# Mutations at a minibinder's interface with universal stress protein F

The target was bacterial universal stress protein F.

Target sequence: MFHDILVPLDLEDPKIWSRALDAAVILARTFDAKLHLLTVLPEFGLPSVAQYFPPDYEEKRRREARMGLETVAKTRLPDDVRFDLIVGEGTVWREILRVAEERRCDLVVMGSHVPGLRDYVLGANATRVAQRARSSVMIVRSEKAA

Starting binder: SDLTDEELRERHLRRAARIVAVTVEALRENLGLPTLSATMIAMAADGSLTYVLRDDGEVEALFVLRVSN

Predicted complex (target, then binder):
Amino acid sequence: MFHDILVPLDLEDPKIWSRALDAAVILARTFDAKLHLLTVLPEFGLPSVAQYFPPDYEEKRRREARMGLETVAKTRLPDDVRFDLIVGEGTVWREILRVAEERRCDLVVMGSHVPGLRDYVLGANATRVAQRARSSVMIVRSEKAA
Amino acid sequence: SDLTDEELRERHLRRAARIVAVTVEALRENLGLPTLSATMIAMAADGSLTYVLRDDGEVEALFVLRVSN
């Protein structure tokens, strides 16, 4: 049914994705699917700002992001769930769509505030992904941060 | 041979209903939410939109199912 499930993770704010990741693990076991854990690094807006960083700054950012994903996989994923770790860079919803196509994901499971039946408000990234993805999308109610 | 548009829609509805049912049951059993239900609120030739609900009517998840070739 589902074969490859993409789970975007904002490593600085686990409350947004924690319940979505739990759901994704359940679905991966149910459908015998592989998980793809994605974190997206912001891109600097101006080239002149980039010149003030140490020469290896971008490489270091990517290594740290990958280590963060490894920690999530080690602490949150059961041993019987296959997974991959992906570091993207750029606009969050665009990178989600790009990686979903590249890795041929047939489901994206992501967190956001999900409104009740009478009040339909999603976060900007969740809205864009739900409208534009060629895959199925599940948006799981996050734990409230505030 | 080709199916009519109505036959294709009916197949997609049955497939969507099965996928949603399996998905909701899996979530119900493993998240400790024994009263989850699902309400399909939109369907098209290529997919469906479903709310996964708690017993108090709050939305637990929004499920956009797309059927691919």

All structures and effects on binding below are a model's predictions, and none was measured.

## Helix 1 and strand 3

The first variant carried Ala26Val in the binder's helix 1, where alanine rested against target Thr30. Here the mutation kept predicted binding about steady, and the starting design remained the incumbent. Valine also touched Thr30, while binder Thr23 lost contact with target Leu27. The extra bulk apparently fitted without adding anything useful.

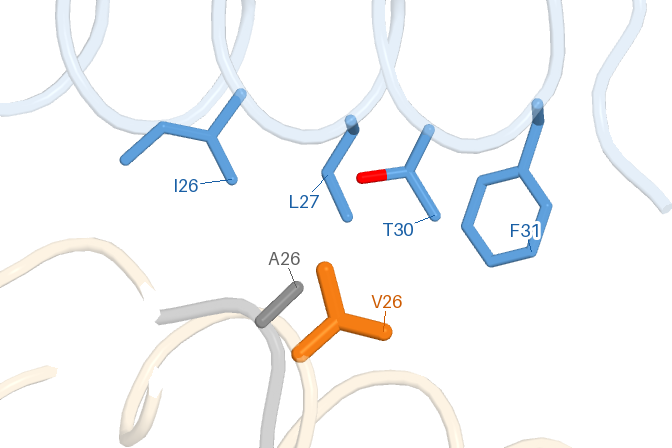
Ala26Val near target Ile26, Leu27, Thr30 and Phe31, with the old side chain in gray, the new one in orange and target residues in blue. In every panel, a dashed line is a polar contact in that particular model; only those that persist from model to model count as bonds in the text.

Phe63Arg replaced a ring in the binder's strand 3 that lay against target Phe2 and Met138. The model's call was much worse binding. No reliable complex emerged, probably because a charged group is costly to bury against these nonpolar side chains.

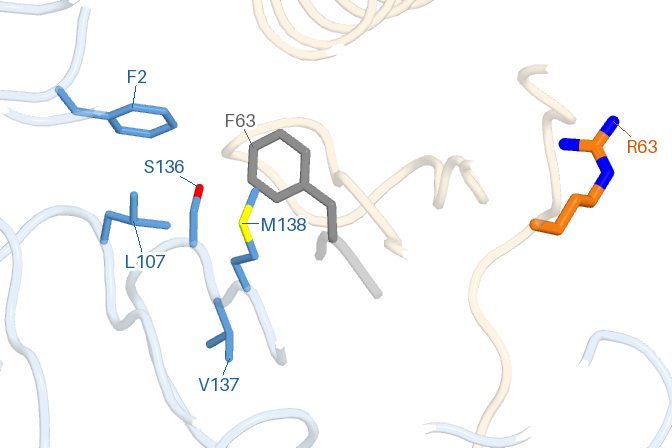
Phe63Arg laid onto the earlier pose, near target Phe2, Leu107 and Met138.

Phe63Glu put the opposite charge at the same contact with Phe2 and Met138. So edited, the binder was expected to bind far less strongly. Its placement was again uncertain, suggesting that the patch disfavored charge of either sign.

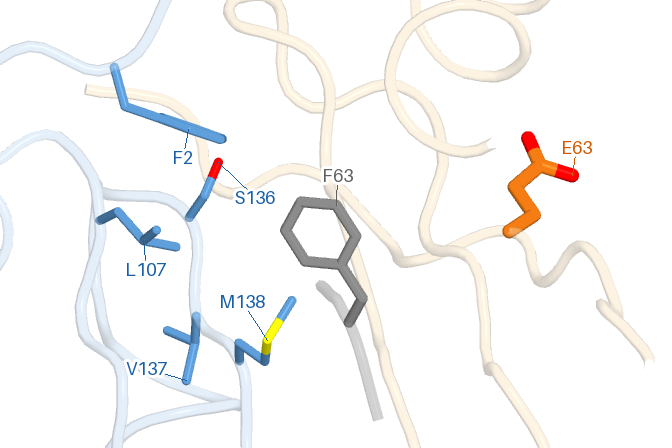
Phe63Glu laid onto the earlier pose, near target Phe2, Leu107 and Met138.

Leu65Pro altered a strand 3 residue that touched target Phe2. Relative to the incumbent, it seemed to strongly disfavor complex formation, and the model found no convincing pose. Proline lacks an amide hydrogen and restricts the backbone, so it may have distorted the strand between binder Val64 and Arg66, both hydrogen-bonded to the target.

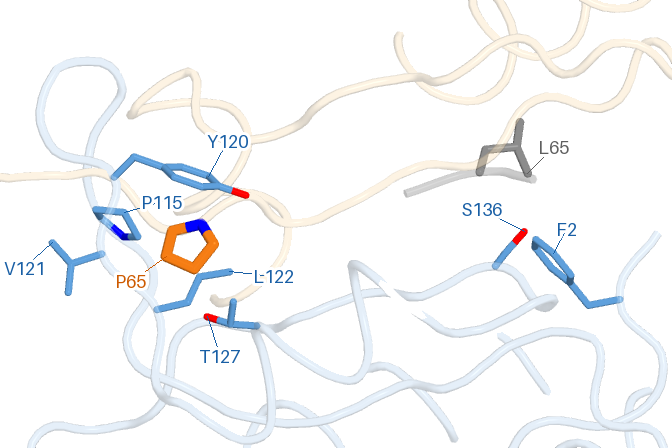
Leu65Pro laid onto the earlier pose, near target Phe2, Pro115, Leu122 and Ser136.

Phe63His changed the type of ring facing target Phe2 and Met138. For predicted binding, it was highly detrimental, leaving no dependable pose. Histidine is aromatic but smaller and more polar than phenylalanine, so aromaticity alone appeared insufficient.

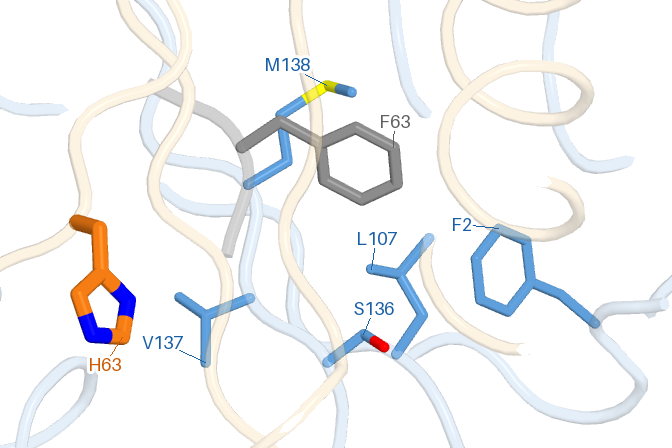
Phe63His laid onto the earlier pose, near target Phe2, Leu107 and Met138.

## Strand 2 and the nonpolar contacts

Arg54Gly removed a positive charge in the binder's strand 2 that sat close to target Arg19. The variant's predicted affinity was roughly maintained, and the incumbent stayed. Glycine made no consistent target contact, and binder Glu60 gained a salt bridge to target Arg141. Either the repulsion had been minor, or glycine's flexibility offset its relief.

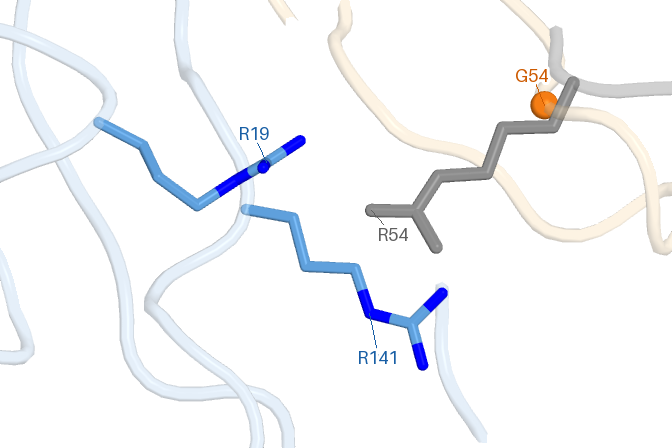
Arg54Gly with target Arg19 and Arg141.

Leu27Ser shortened a binder helix 1 side chain that nestled against target Ala23, Ile26 and Met138. Here the mutation sharply lowered predicted binding. The binder could not be placed with confidence, presumably because a small polar residue left this hydrophobic surface uncovered.

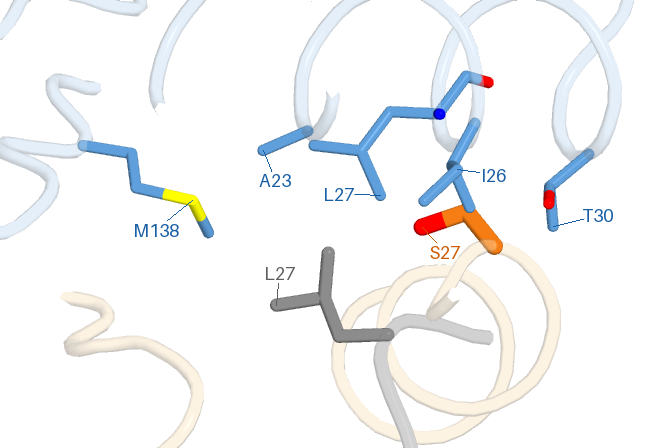
Leu27Ser laid onto the earlier pose, near target Ala23, Ile26 and Met138.

Phe63Tyr added a hydroxyl to the binder ring contacting target Phe2 and Met138. The computed verdict was better binding, and this variant became the incumbent. Tyrosine kept both contacts. Elsewhere, binder Val59 gained a backbone hydrogen bond to target Arg141, while binder Ala61 and Leu62 reached target Met138 and Leu122, respectively. Unlike the other replacements, tyrosine preserved the large six-membered ring. Its hydroxyl showed no hydrogen bond to the target, so the gain may have come from subtle reseating of the strand.

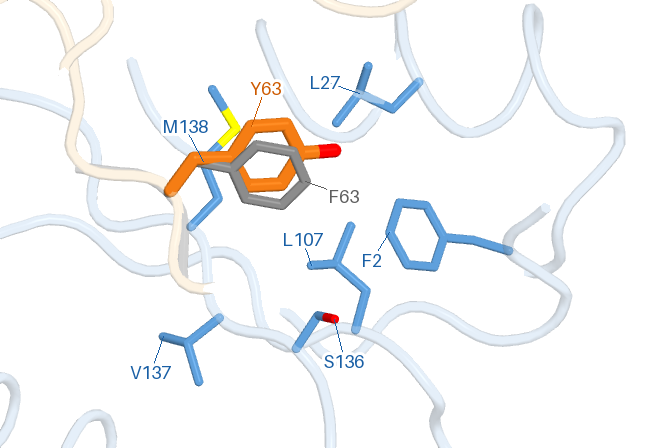
Phe63Tyr among target Phe2, Leu27, Leu107 and Met138.

On this background, Leu27Asn replaced the binder leucine, now touching target Ala23 and Ile26, with an amide of similar size. With this mutation, the binder was predicted to hold the target much less strongly. No trustworthy pose resulted. Together with serine, this suggested that the site needed nonpolar character as well as volume.

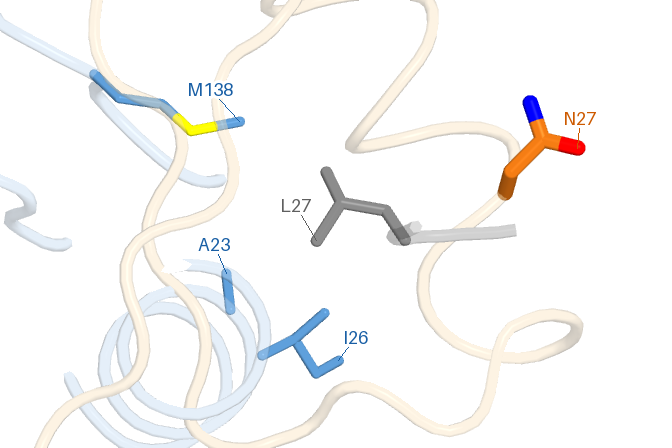
Leu27Asn laid onto the earlier pose, near target Ala23, Ile26 and Met138.

## Strand 3 and the preceding loop

Val64Leu changed a binder residue whose backbone hydrogen-bonded to that of target Val137. Compared with the incumbent, it appeared to greatly hinder complex formation, with no well-defined pose. Leucine can make the same backbone bonds, but it is longer and lacks valine's strand-favoring β-branch, either of which could have upset the pairing.

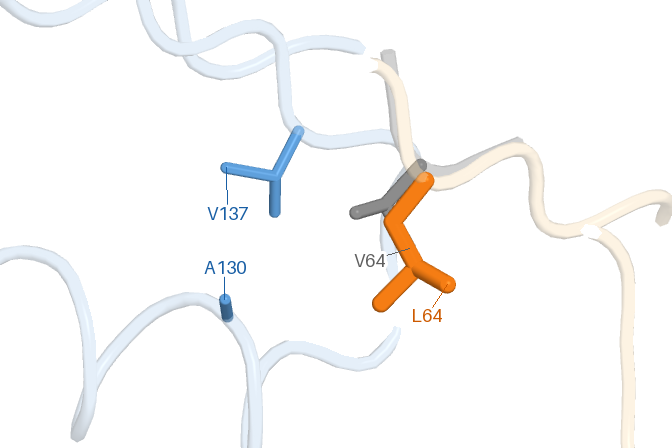
Val64Leu beside target Ala130 and Val137.

Glu58Arg reversed the charge of a binder loop residue that only grazed target Arg141. The modelled effect on binding was severely detrimental, and the complex became uncertain. Repulsion from Arg141 was a plausible cause, although so faint an original contact did not fully explain the large loss.

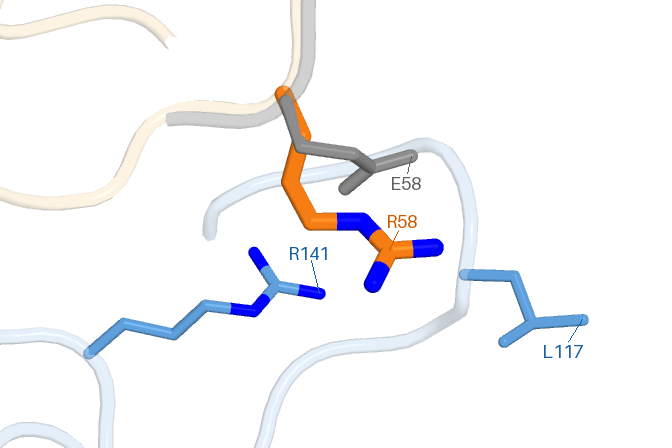
Glu58Arg with target Leu117 and Arg141.

## The contact face of helix 1

Ala26Ser placed a hydroxyl on the binder alanine facing target Thr30. The variant's computed affinity decreased. Serine kept the contact and added a hydrogen bond to Thr30, but the salt bridge between binder Glu60 and target Arg19 disappeared. Since valine had been tolerated, polarity was a likelier problem than size: the new bond may not have repaid the cost of shedding water.

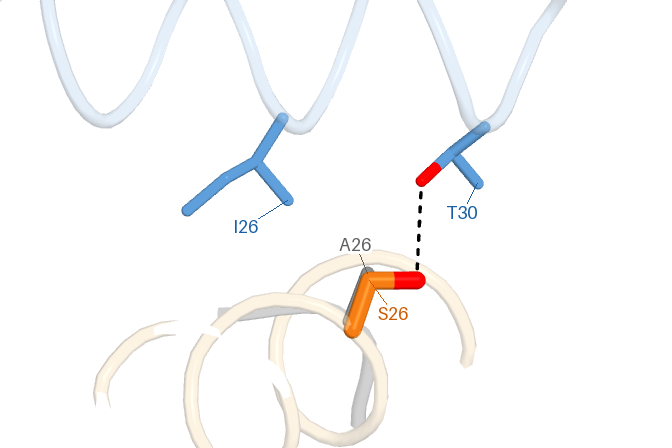
Ala26Ser beside target Ile26 and Thr30.

Leu27Phe enlarged the binder side chain lying against target Ala23 and Ile26. Here predicted binding rose substantially, and the variant became the incumbent, carrying Phe27 and Tyr63. The ring kept both contacts and also reached target Leu27 and Met138. It probably filled the hydrophobic space between the target's helix and strand more completely, consistent with the losses seen for serine and asparagine.

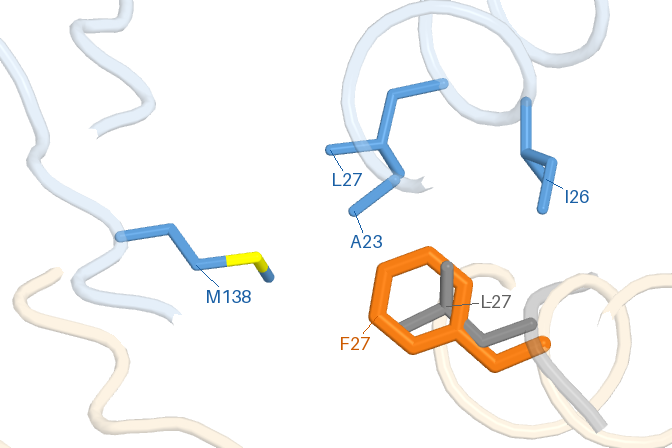
Leu27Phe among target Ala23, Ile26, Leu27 and Met138.

Ile19Leu exchanged isomers at a binder helix 1 position touching target Met1 and Phe2. The prediction was much worse binding. Leucine retained both contacts and even added target Phe31, so the contacts did not explain the result. The precise shape of the side chain may have mattered.

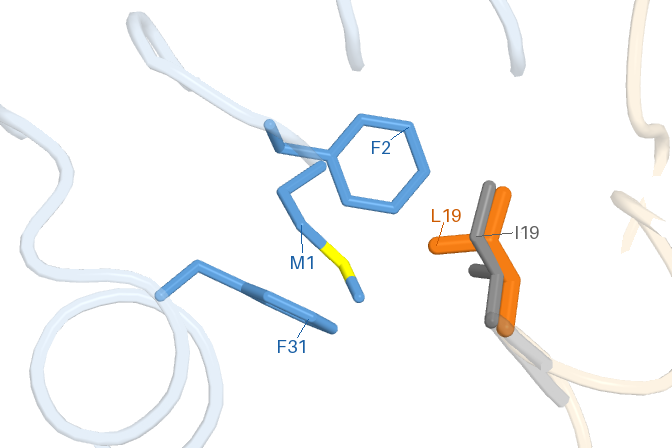
Ile19Leu beside target Met1, Phe2 and Phe31.

## The flanks of strand 3

Arg66Trp replaced a binder strand 3 residue that hydrogen-bonded to the backbone of target Ala130 and Ala133, lay against Ser135 and made a backbone hydrogen bond with Ser136. Edited this way, the binder was expected to bind far less strongly. Tryptophan merely brushed Ser136, and contacts from binder Ala61 to target Met138 and from binder Tyr63 to target Phe2 were lost. A rigid indole presumably could not replace arginine's long reach and multiple hydrogen-bond donors.

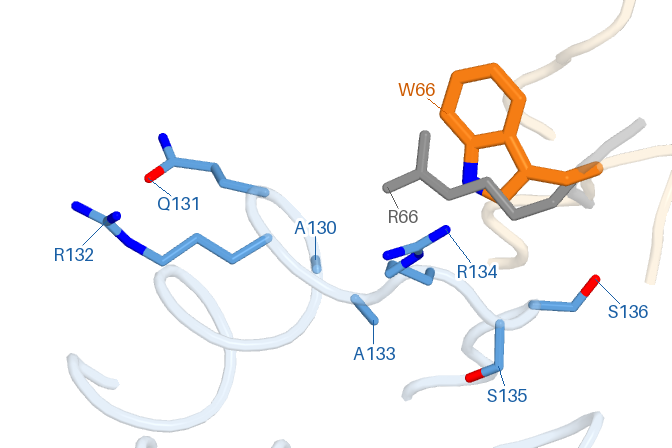
Arg66Trp near target Ala130, Ala133, Ser135 and Ser136.

Val59Thr introduced a hydroxyl at a binder loop residue that by then had only marginal contact with target Arg141. Relative to the incumbent, it seemed to favor complex formation, and it was kept. Threonine had no persistent target contact, but the pose shifted. Binder Leu62 took over the backbone pairing with target Arg141 from binder Glu60, which now formed a salt bridge to that arginine. Binder Tyr63 reached target Val140, and binder Ala61 left target Met138. Binder Arg54 was no longer close to target Arg19. The benefit probably came through this rearrangement, although the contacts did not reveal why threonine prompted it.

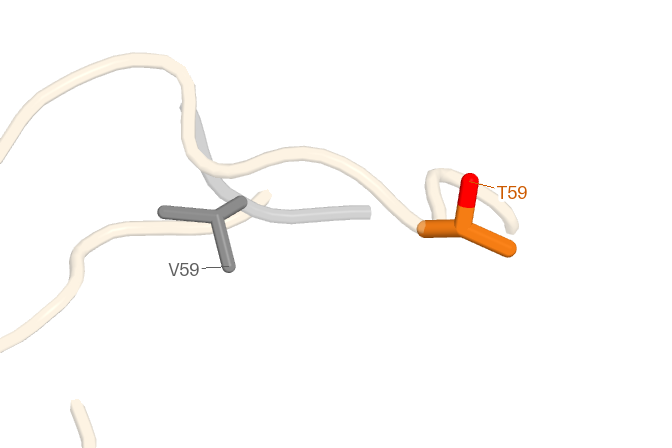
Val59Thr with the old binder laid onto the new pose, and no target residue close enough to be drawn.

## The resulting interface

The best design combined Leu27Phe, Val59Thr and Phe63Tyr. It had a confidently modelled interface and was predicted to bind far better than the starting binder.

Final binder: SDLTDEELRERHLRRAARIVAVTVEAFRENLGLPTLSATMIAMAADGSLTYVLRDDGETEALYVLRVSN

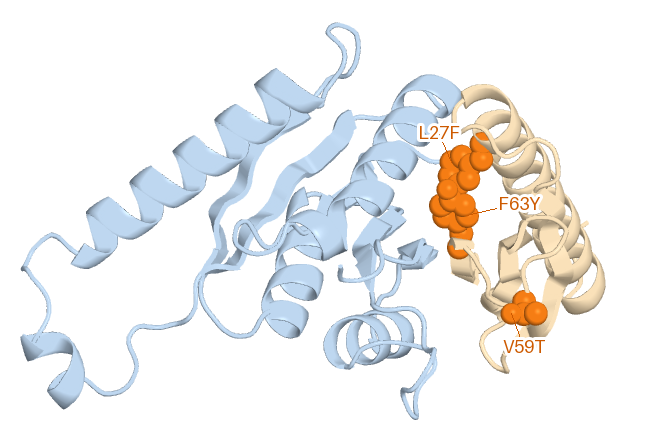
The whole final complex, with the target in pale blue, the binder in pale orange and side chains that differ from the start as orange spheres.

## What the target wants from a binder

The predictions favored a binder strand paired with the target's strand, alongside a helix covering the neighboring hydrophobic surface. In the best design, binder Leu62, Val64 and Arg66 made backbone hydrogen bonds to target Arg141, Ile139 and Val137, respectively. Two large rings met target Met138: binder Phe27, which also covered target Ala23, Ile26 and Leu27, and binder Tyr63, which also touched target Val140.

Around this core, the model preferred isoleucine at binder position 19, alanine or valine at 26, valine at 64, and arginine at 66 to bond with the target's backbone carbonyls. In the binder's loop, it favored threonine at 59 and glutamate over arginine at 58, while Glu60 paired with target Arg141.

The predictions argued against serine or asparagine at 27, charge or histidine at 63, proline at 65, tryptophan at 66 and, less strongly, serine at 26. Even conservative changes to leucine at 19 and 64 were strongly disfavored, and an added contact or hydrogen bond did not by itself signal better predicted binding.